The binder covers a surface of a bacterial ArsR family transcriptional regulator made up of a largely polar helix, an adjacent pair of strands with the turn between them, and a loop and helix end to one side. It is a three-helix minibinder of 72 residues. All structures and effects described here are computational predictions, evaluated at the interface, and none has been measured.

Target sequence: MDKKNEIENQRSSFVAEAEILKTLGHPIRLKIIEVLISNKSCVKNIWETLGLPQATVSQHLVSLKNKGIVSCKRDGVMMCYQLSDKRIERIFNELKDYSNSSNNNHGAKADNSISLNLPK

Starting binder sequence: QLELLKKLKEASRDLQREYNYLMRLIEQFPDPEAREKAEDIVFDFYMYNMTEFSKAFELFEDDDEFYELLLQ

Predicted starting complex, target first:
Amino acid sequence: MDKKNEIENQRSSFVAEAEILKTLGHPIRLKIIEVLISNKSCVKNIWETLGLPQATVSQHLVSLKNKGIVSCKRDGVMMCYQLSDKRIERIFNELKDYSNSSNNNHGAKADNSISLNLPK
Amino acid sequence: QLELLKKLKEASRDLQREYNYLMRLIEQFPDPEAREKAEDIVFDFYMYNMTEFSKAFELFEDDDEFYELLLQ
């Protein structure tokens, strides 16, 4: 196989992009990303913040780390996590905006019939 | 396959508990250089094995039959 064709095929294959999206496509991982976005510095004890079992959250953090989405460093006996790249935050925010736009389309149809916003 | 996955989840929880325990013991080492070296060894072992557990669990993440188990 021609080496030049292999290189160009690899650059157009979208395998890396698909792996990132696949990894982000989990509710617990998105909750982790949200916690990390909310903090400018390295975050410890994410499992306590989420109210989920430590081993379960650690496994999702390792999955994110292995795909380069988060980084981990040791602070003594504690692990500290943060996003590896601000572009992950942009992806997350665009997903939320898209989801809100889709819900608004459904809500807009319902809003023709019902008022949902209830002030106190 | 559910029973095997349950055993793997239990093993991952055991690894987490053992890591937490070992790190607490190492924190009591008086020599800072020895403490840091021991922490690095235990951390590397934990990360490698938790990676293998995460690979195994990822195979079943989209399977409704295993959904509840994988949340634990």

At the outset, binder helix 1 runs from target Q54, A55 and Q59 to V77 in the turn. Helix 2 lies across target R74, M79 and V62 and reaches R29, while the end of helix 3 meets target I28. Every mutation is in the binder, and each variant is built on and compared with the template, the best design so far.

S54V replaces a helix 2 serine that only grazes target Q59, V62, S63 and N66. Against the template, this variant loses heavily on predicted affinity. No reliable pose emerges, so there are no new contacts to explain the result. Valine is bulkier than serine and lacks its hydroxyl, and either difference could matter in this background.

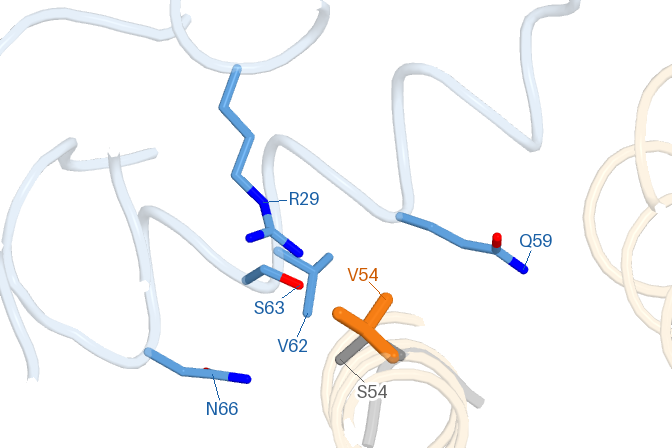
S54V, laid onto the template's pose near target Q59, V62, S63 and N66, with the old side chain in gray, the new one in orange and target residues in blue. Here and below, any dashes link polar atoms that lie close in one sampled model; the text follows the consensus of the predictions, so the two can differ.

M23L and F43L alter a helix 1 methionine resting on target V77 and a helix 2 phenylalanine lying against target C72, R74 and M79. Put simply, the pair is expected to make the binder stick far less tightly. The complex cannot be placed with confidence. Leucine may cover the strands less well than a flat aromatic ring, but the two mutations cannot be separated.

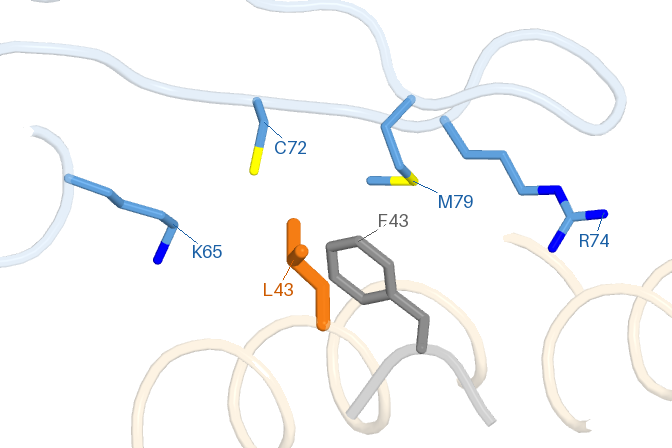
F43L with target K65, C72, R74 and M79.

E36K and E61K reverse two charges on helix 2, where E36 is at the fringe of target R74 and E61 contacts target H26 and forms a salt bridge with R29. Predicted binding is on par with that of the template, which is retained. K61 pairs with target E19 but sits near the like charge of K22, as K36 does near R74. The new attraction may offset these repulsions.

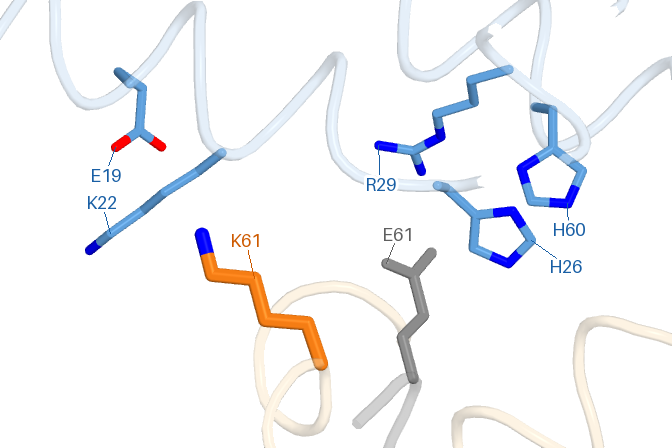
E61K with target E19, K22, H26, R29 and H60.

E39M removes a helix 2 glutamate that lies against target R74 and forms a salt bridge with it. Introduced into this binder, it is a predicted improvement for binding, and the variant becomes the template. M39 still touches R74 and extends to target G76 and V77. Binder Y19 gains a hydrogen bond to the V77 backbone, while binder K9 loses one to target T56. Nonpolar coverage of the turn appears to be worth more than the lost charge pair.

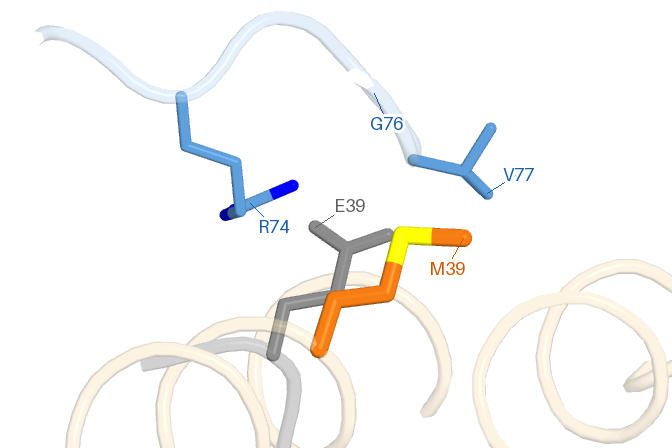
E39M with target R74, G76 and V77.

M23L and S54Y change the methionine on target V77 and the serine loosely facing target Q59, V62, S63 and N66. The modelled complex is much weaker than that of the template, and the variant is dropped. It has no dependable pose. Tyrosine may be too large for a site so close to the target helix, although M23L, present in both this and an earlier collapse, is also a suspect.

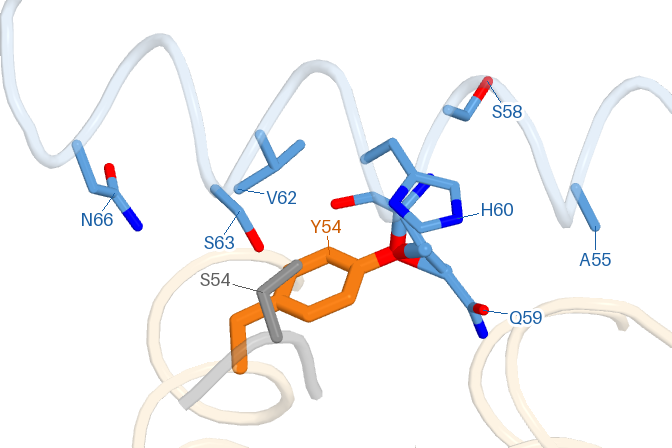
S54Y with target S58, Q59, H60, V62, S63 and N66.

Y48E and L71M replace a helix 2 tyrosine with no persistent target contact and a helix 3 leucine that rests on target I28. This variant wins on predicted affinity, and both mutations are carried forward. E48 also stays clear of the target, and M71 keeps the I28 contact, so the contacts do not explain the gain. A flexible methionine may fit better, or the added negative charge may suit this basic surface.

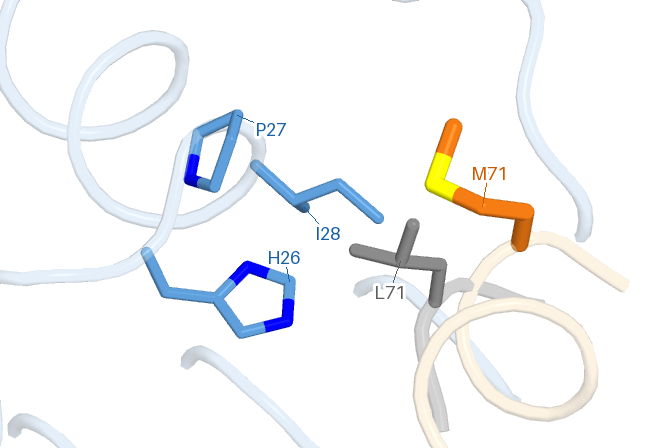
L71M with target H26, P27 and I28.

Q16R and M23W both fall in helix 1. Q16 lies against target Q54 and A55 and hydrogen-bonds to S58, while M23 contacts target V77. Together they are predicted to loosen the binder's hold greatly, and neither is kept. R16 moves to target M79, and W23 covers G76 and V77. Binder Y19 and N20 lose their hydrogen bonds to target V77 and Q54, suggesting that the larger side chains unseat helix 1.

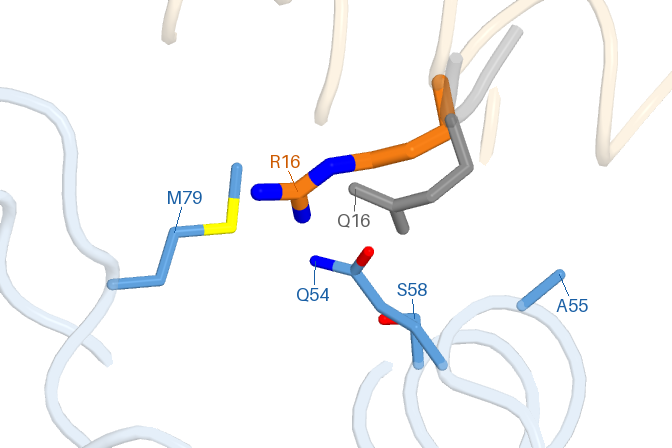
Q16R with target Q54, A55, S58 and M79.

M23P puts proline in place of the methionine on target V77. Computed binding is worse than that of the template, which stands. P23 still touches V77, but the Y19 hydrogen bond to its backbone disappears, as do the contacts of binder M39 with target G76 and V77. Proline cannot donate a helical backbone hydrogen bond and probably distorts helix 1 beside the turn.

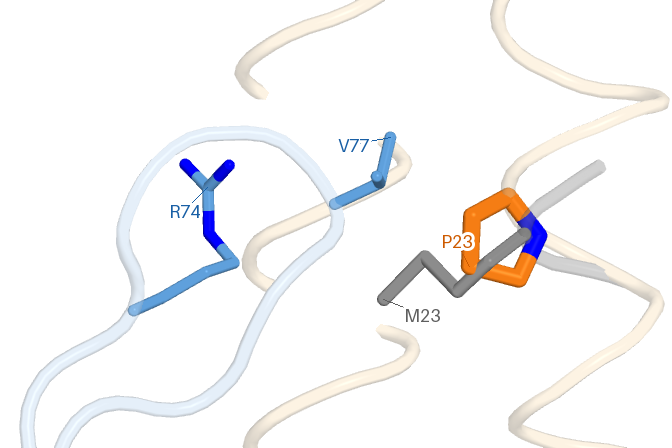
M23P with target R74 and V77.

E27D shortens a helix 1 glutamate that touches target V77, and M47E puts a charge in place of a helix 2 methionine lying along target K65. The pair is a predicted setback for binding and is discarded. D27 stays on V77 and E47 forms a salt bridge with K65, but binder Y19 and M39 both lose their hold on V77. The new charge pair may not repay the cost of placing a carboxylate at a partly nonpolar site.

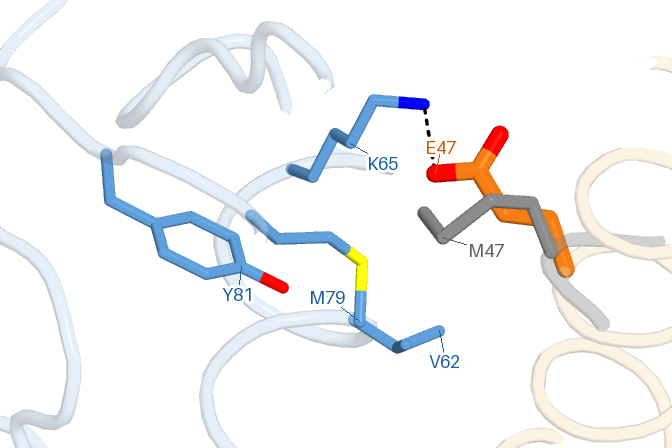
M47E with target V62, K65, M79 and Y81.

M47W and E61W replace the methionine on target K65 and the glutamate paired with target R29. The resulting complex is expected to bind far less tightly than the template, which is unchanged. W47 reaches target V62, K65, C72, M79 and Y81, and W61 lies on K22, H26 and R29. However, the salt bridge is gone, along with the bond from binder Y19 to target V77 and the contact of binder M50 with target S58. The bulky rings may prop the surfaces apart even as they touch more residues.

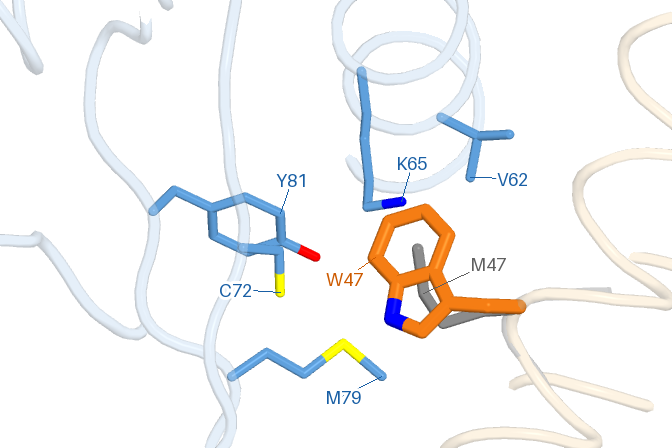
M47W with target V62, K65, C72, M79 and Y81.

E36Y and F43K change a glutamate that by now forms a salt bridge with target R74 and the phenylalanine on target C72, R74 and M79. Predicted affinity falls sharply, and the template stays. No convincing binding mode is found. Lysine would bring a positive charge to a nonpolar patch beside R74 just as an acidic partner is removed, though either mutation could be responsible.

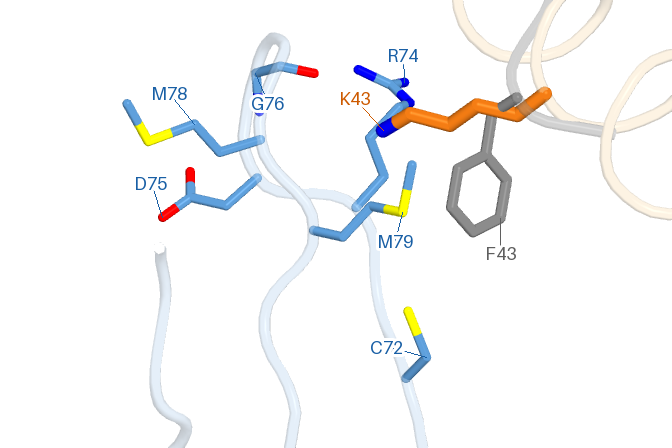
F43K, laid onto the template's pose, with target C72, R74 and M79.

S54V and L70V replace the serine, which in this template hydrogen-bonds to target S63, and a helix 3 leucine that brushes target Q59 and H60. The two are predicted to make the binder stick more tightly, and both enter the template. V54 sits against target V62 and S63, and binder V70 and M71 make backbone hydrogen bonds to target Q59 and H60, respectively. Binder F43 and M47 also gain contacts with target K73 and C72. A smaller residue at 70 may let helix 3 settle closer. Since S54V alone fares so poorly in the starting design, its effect seems to depend on L70V or on the mutations adopted earlier.

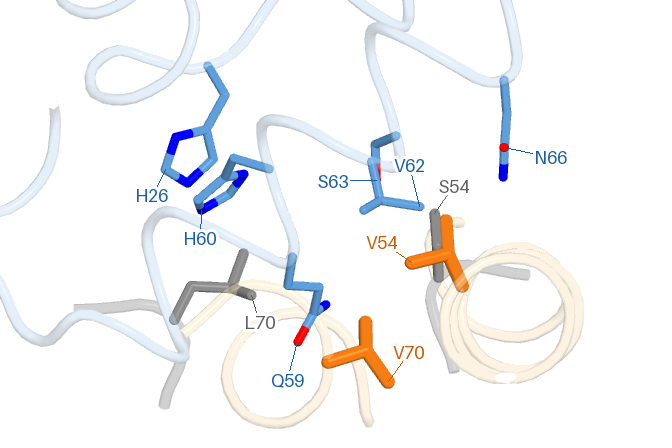
S54V and L70V with target H26, Q59, H60, V62, S63 and N66.

F57N and Y67A remove two aromatic rings, one in helix 2 lying on target Q59 and one in helix 3 just skimming target G25 and H26. Modelled binding is poorer than that of the template, so neither is retained. N57 scarcely reaches Q59, A67 has no lasting contact, and the backbone hydrogen bonds of binder V70 and M71 are lost. The rings may help hold helix 3 in position.

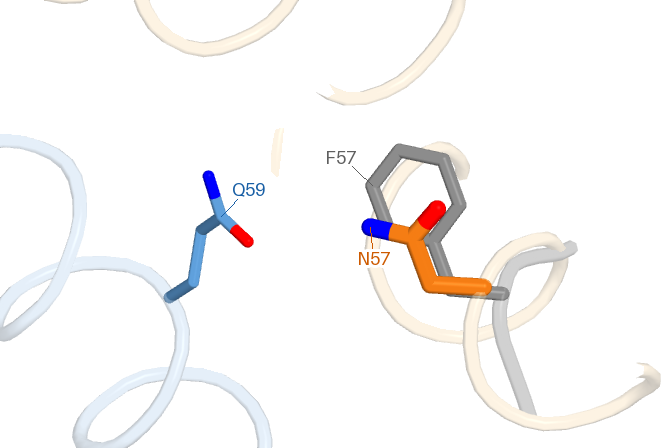
F57N with target Q59.

M50Q and M71Q substitute amides for two methionines. M50 contacts target V62, while M71 now rests on target H26 and bonds through the backbone to H60. This is a computed setback for binding, and the template is kept. Q50 remains on V62 and Q71 hydrogen-bonds to H26, but the backbone bonds to target H60 and Q59 vanish. Glutamine is probably costlier to bury than methionine at one or both sites.

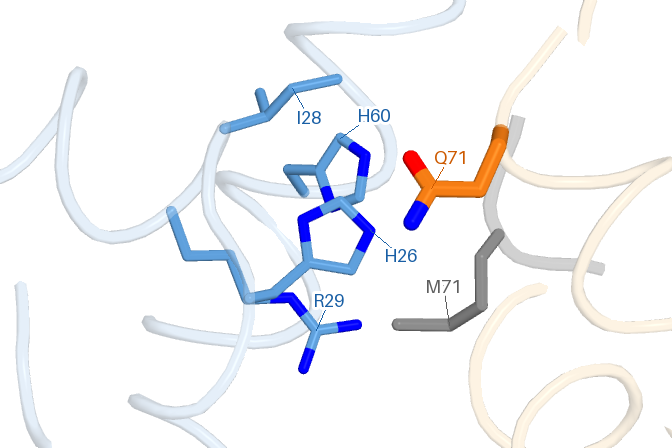
M71Q with target H26, I28, R29 and H60.

V70I and Q72Y enlarge the valine whose backbone bonds to target Q59 and the terminal glutamine, which only lightly touches target T56 and Q59. The complex is predicted to bind about as tightly as the template, which remains in place. I70 preserves the backbone bond, Y72 lies on target I28 and makes a backbone bond to T56, and binder Y67 engages target H26. These additions bring no clear gain, perhaps because a chain end is mobile and exposed.

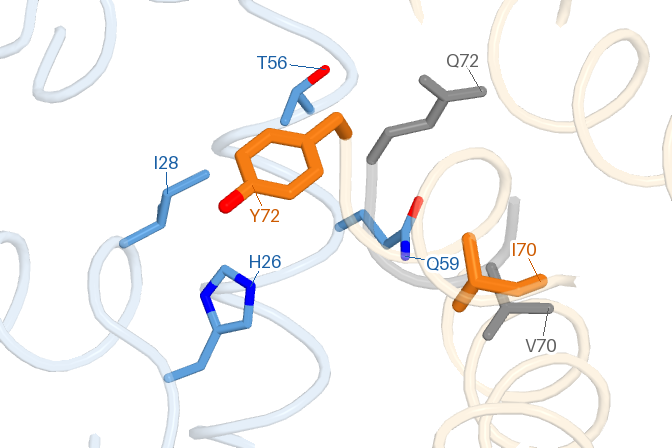
Q72Y and V70I with target H26, I28, T56 and Q59.

R13F and D62Y replace a helix 1 arginine lying on target A55 and a loop aspartate that forms a salt bridge with target K22. Against the template, the variant loses on predicted affinity and is set aside. F13 keeps the A55 contact, but Y62 finds no stable partner, and binder V70 and M71 lose their backbone bonds. Removing the salt bridge may loosen the loop leading into helix 3, although R13F could also contribute.

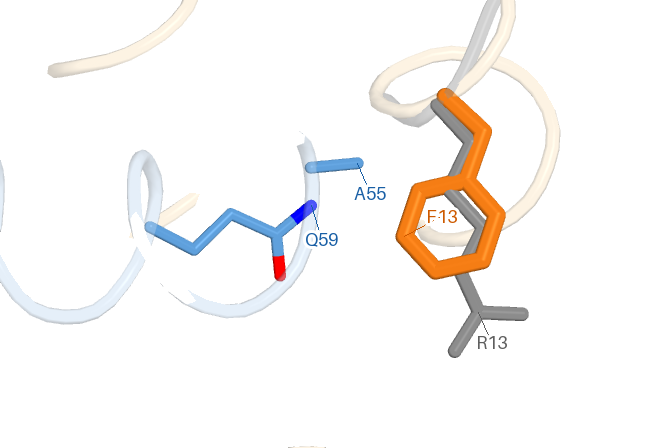
R13F with target A55 and Q59.

F57V trims the ring that lies on target Q59. The binder is expected to stick less tightly, and the mutation is not adopted. V57 no longer holds a target contact, binder K9 loses its hydrogen bond to Q59, and the salt bridges of binder E61 and D62 with target R29 and K22 are lost. In line with the variant carrying F57N, a large side chain here seems to support the surrounding interface.

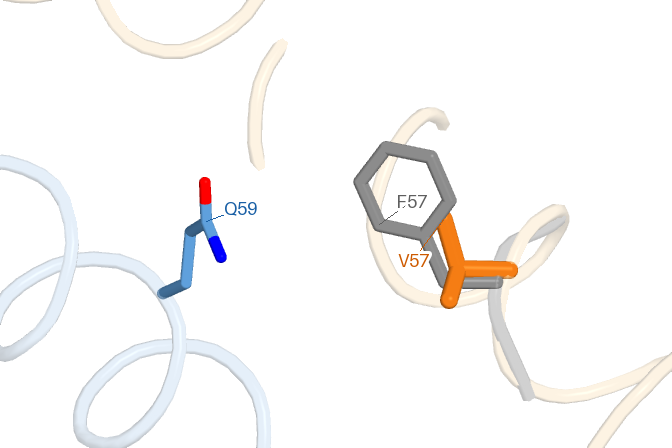
F57V with target Q59.

E27D, now alone, shortens the glutamate beside target V77. Predicted binding matches that of the template, which is not replaced. D27 still touches V77, although binder M39 loses that contact. This tolerance points to M47E as the likelier cause of the earlier paired loss, with the caveat that the templates differ.

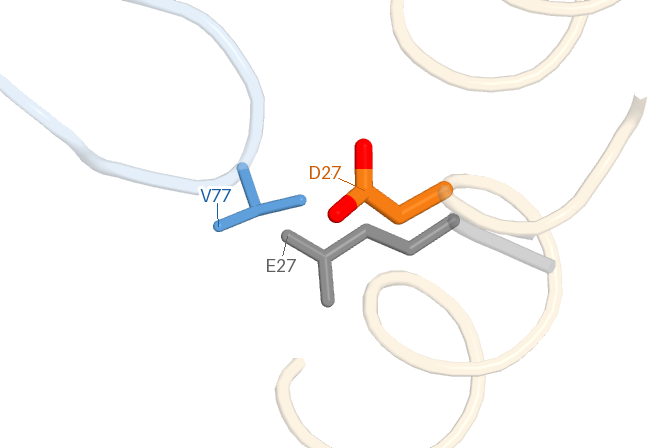
E27D with target V77.

M71I exchanges the methionine that rests on target H26 and makes a backbone bond to H60. The change is predicted to weaken binding and is not kept. I71 preserves the H60 bond but leaves H26, and the contacts of binder V70 with target Q59 and binder F43 with target K73 are lost. The shorter, branched side chain probably lacks the reach and flexibility of methionine.

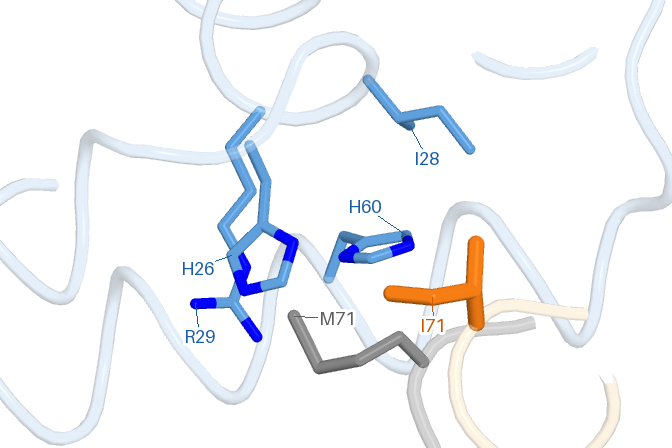
M71I with target H26, I28, R29 and H60.

The best design overall carries E39M, Y48E, S54V, L70V and L71M. Its modelled interface is confident, and it is predicted to bind far better than the starting design.

Final binder sequence: QLELLKKLKEASRDLQREYNYLMRLIEQFPDPEAREKAMDIVFDFYMENMTEFVKAFELFEDDDEFYELVMQ

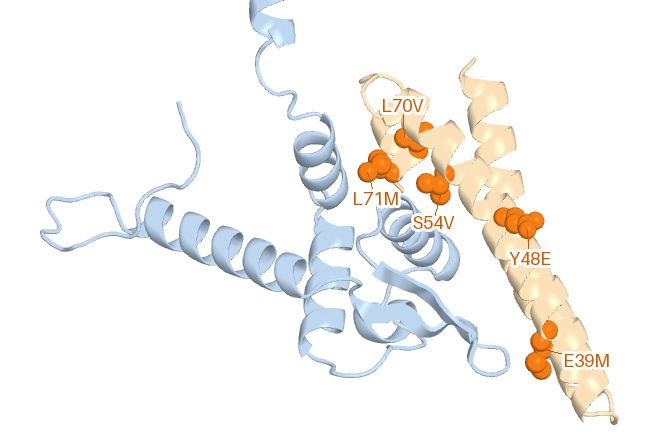
The whole final complex, with the target in pale blue, the binder in pale orange and the side chains that differ from the start as orange spheres.

For this target, the predictions favor nonpolar coverage of the strands and turn, with binder F43 on target C72, R74 and M79, M39 on G76 and V77, and M23 on V77. Along the target helix, they favor methionines at binder 47 and 50, a large ring at 57 over Q59, and valine at 54 in the company of V70. Methionine at binder 71 suits target H26, with the nearby backbone bonding to Q59 and H60. Binder Q16, N20 and Y19 supply hydrogen bonds to target S58, Q54 and the V77 backbone. Acidic binder residues 36, 40, 58, 61 and 62 meet target R74, K67, R29 and K22, although reversing the charges at 36 and 61 together is tolerated.

The predictions weigh against proline at binder 23, a small residue at 57 and isoleucine at 71. On the less certain evidence of paired mutations, they also disfavor replacing F43, crowding positions 16, 23, 47 or 54, and making the interface methionines polar. An added contact or salt bridge appears to be of little value when it disturbs the packing and hydrogen bonds around it.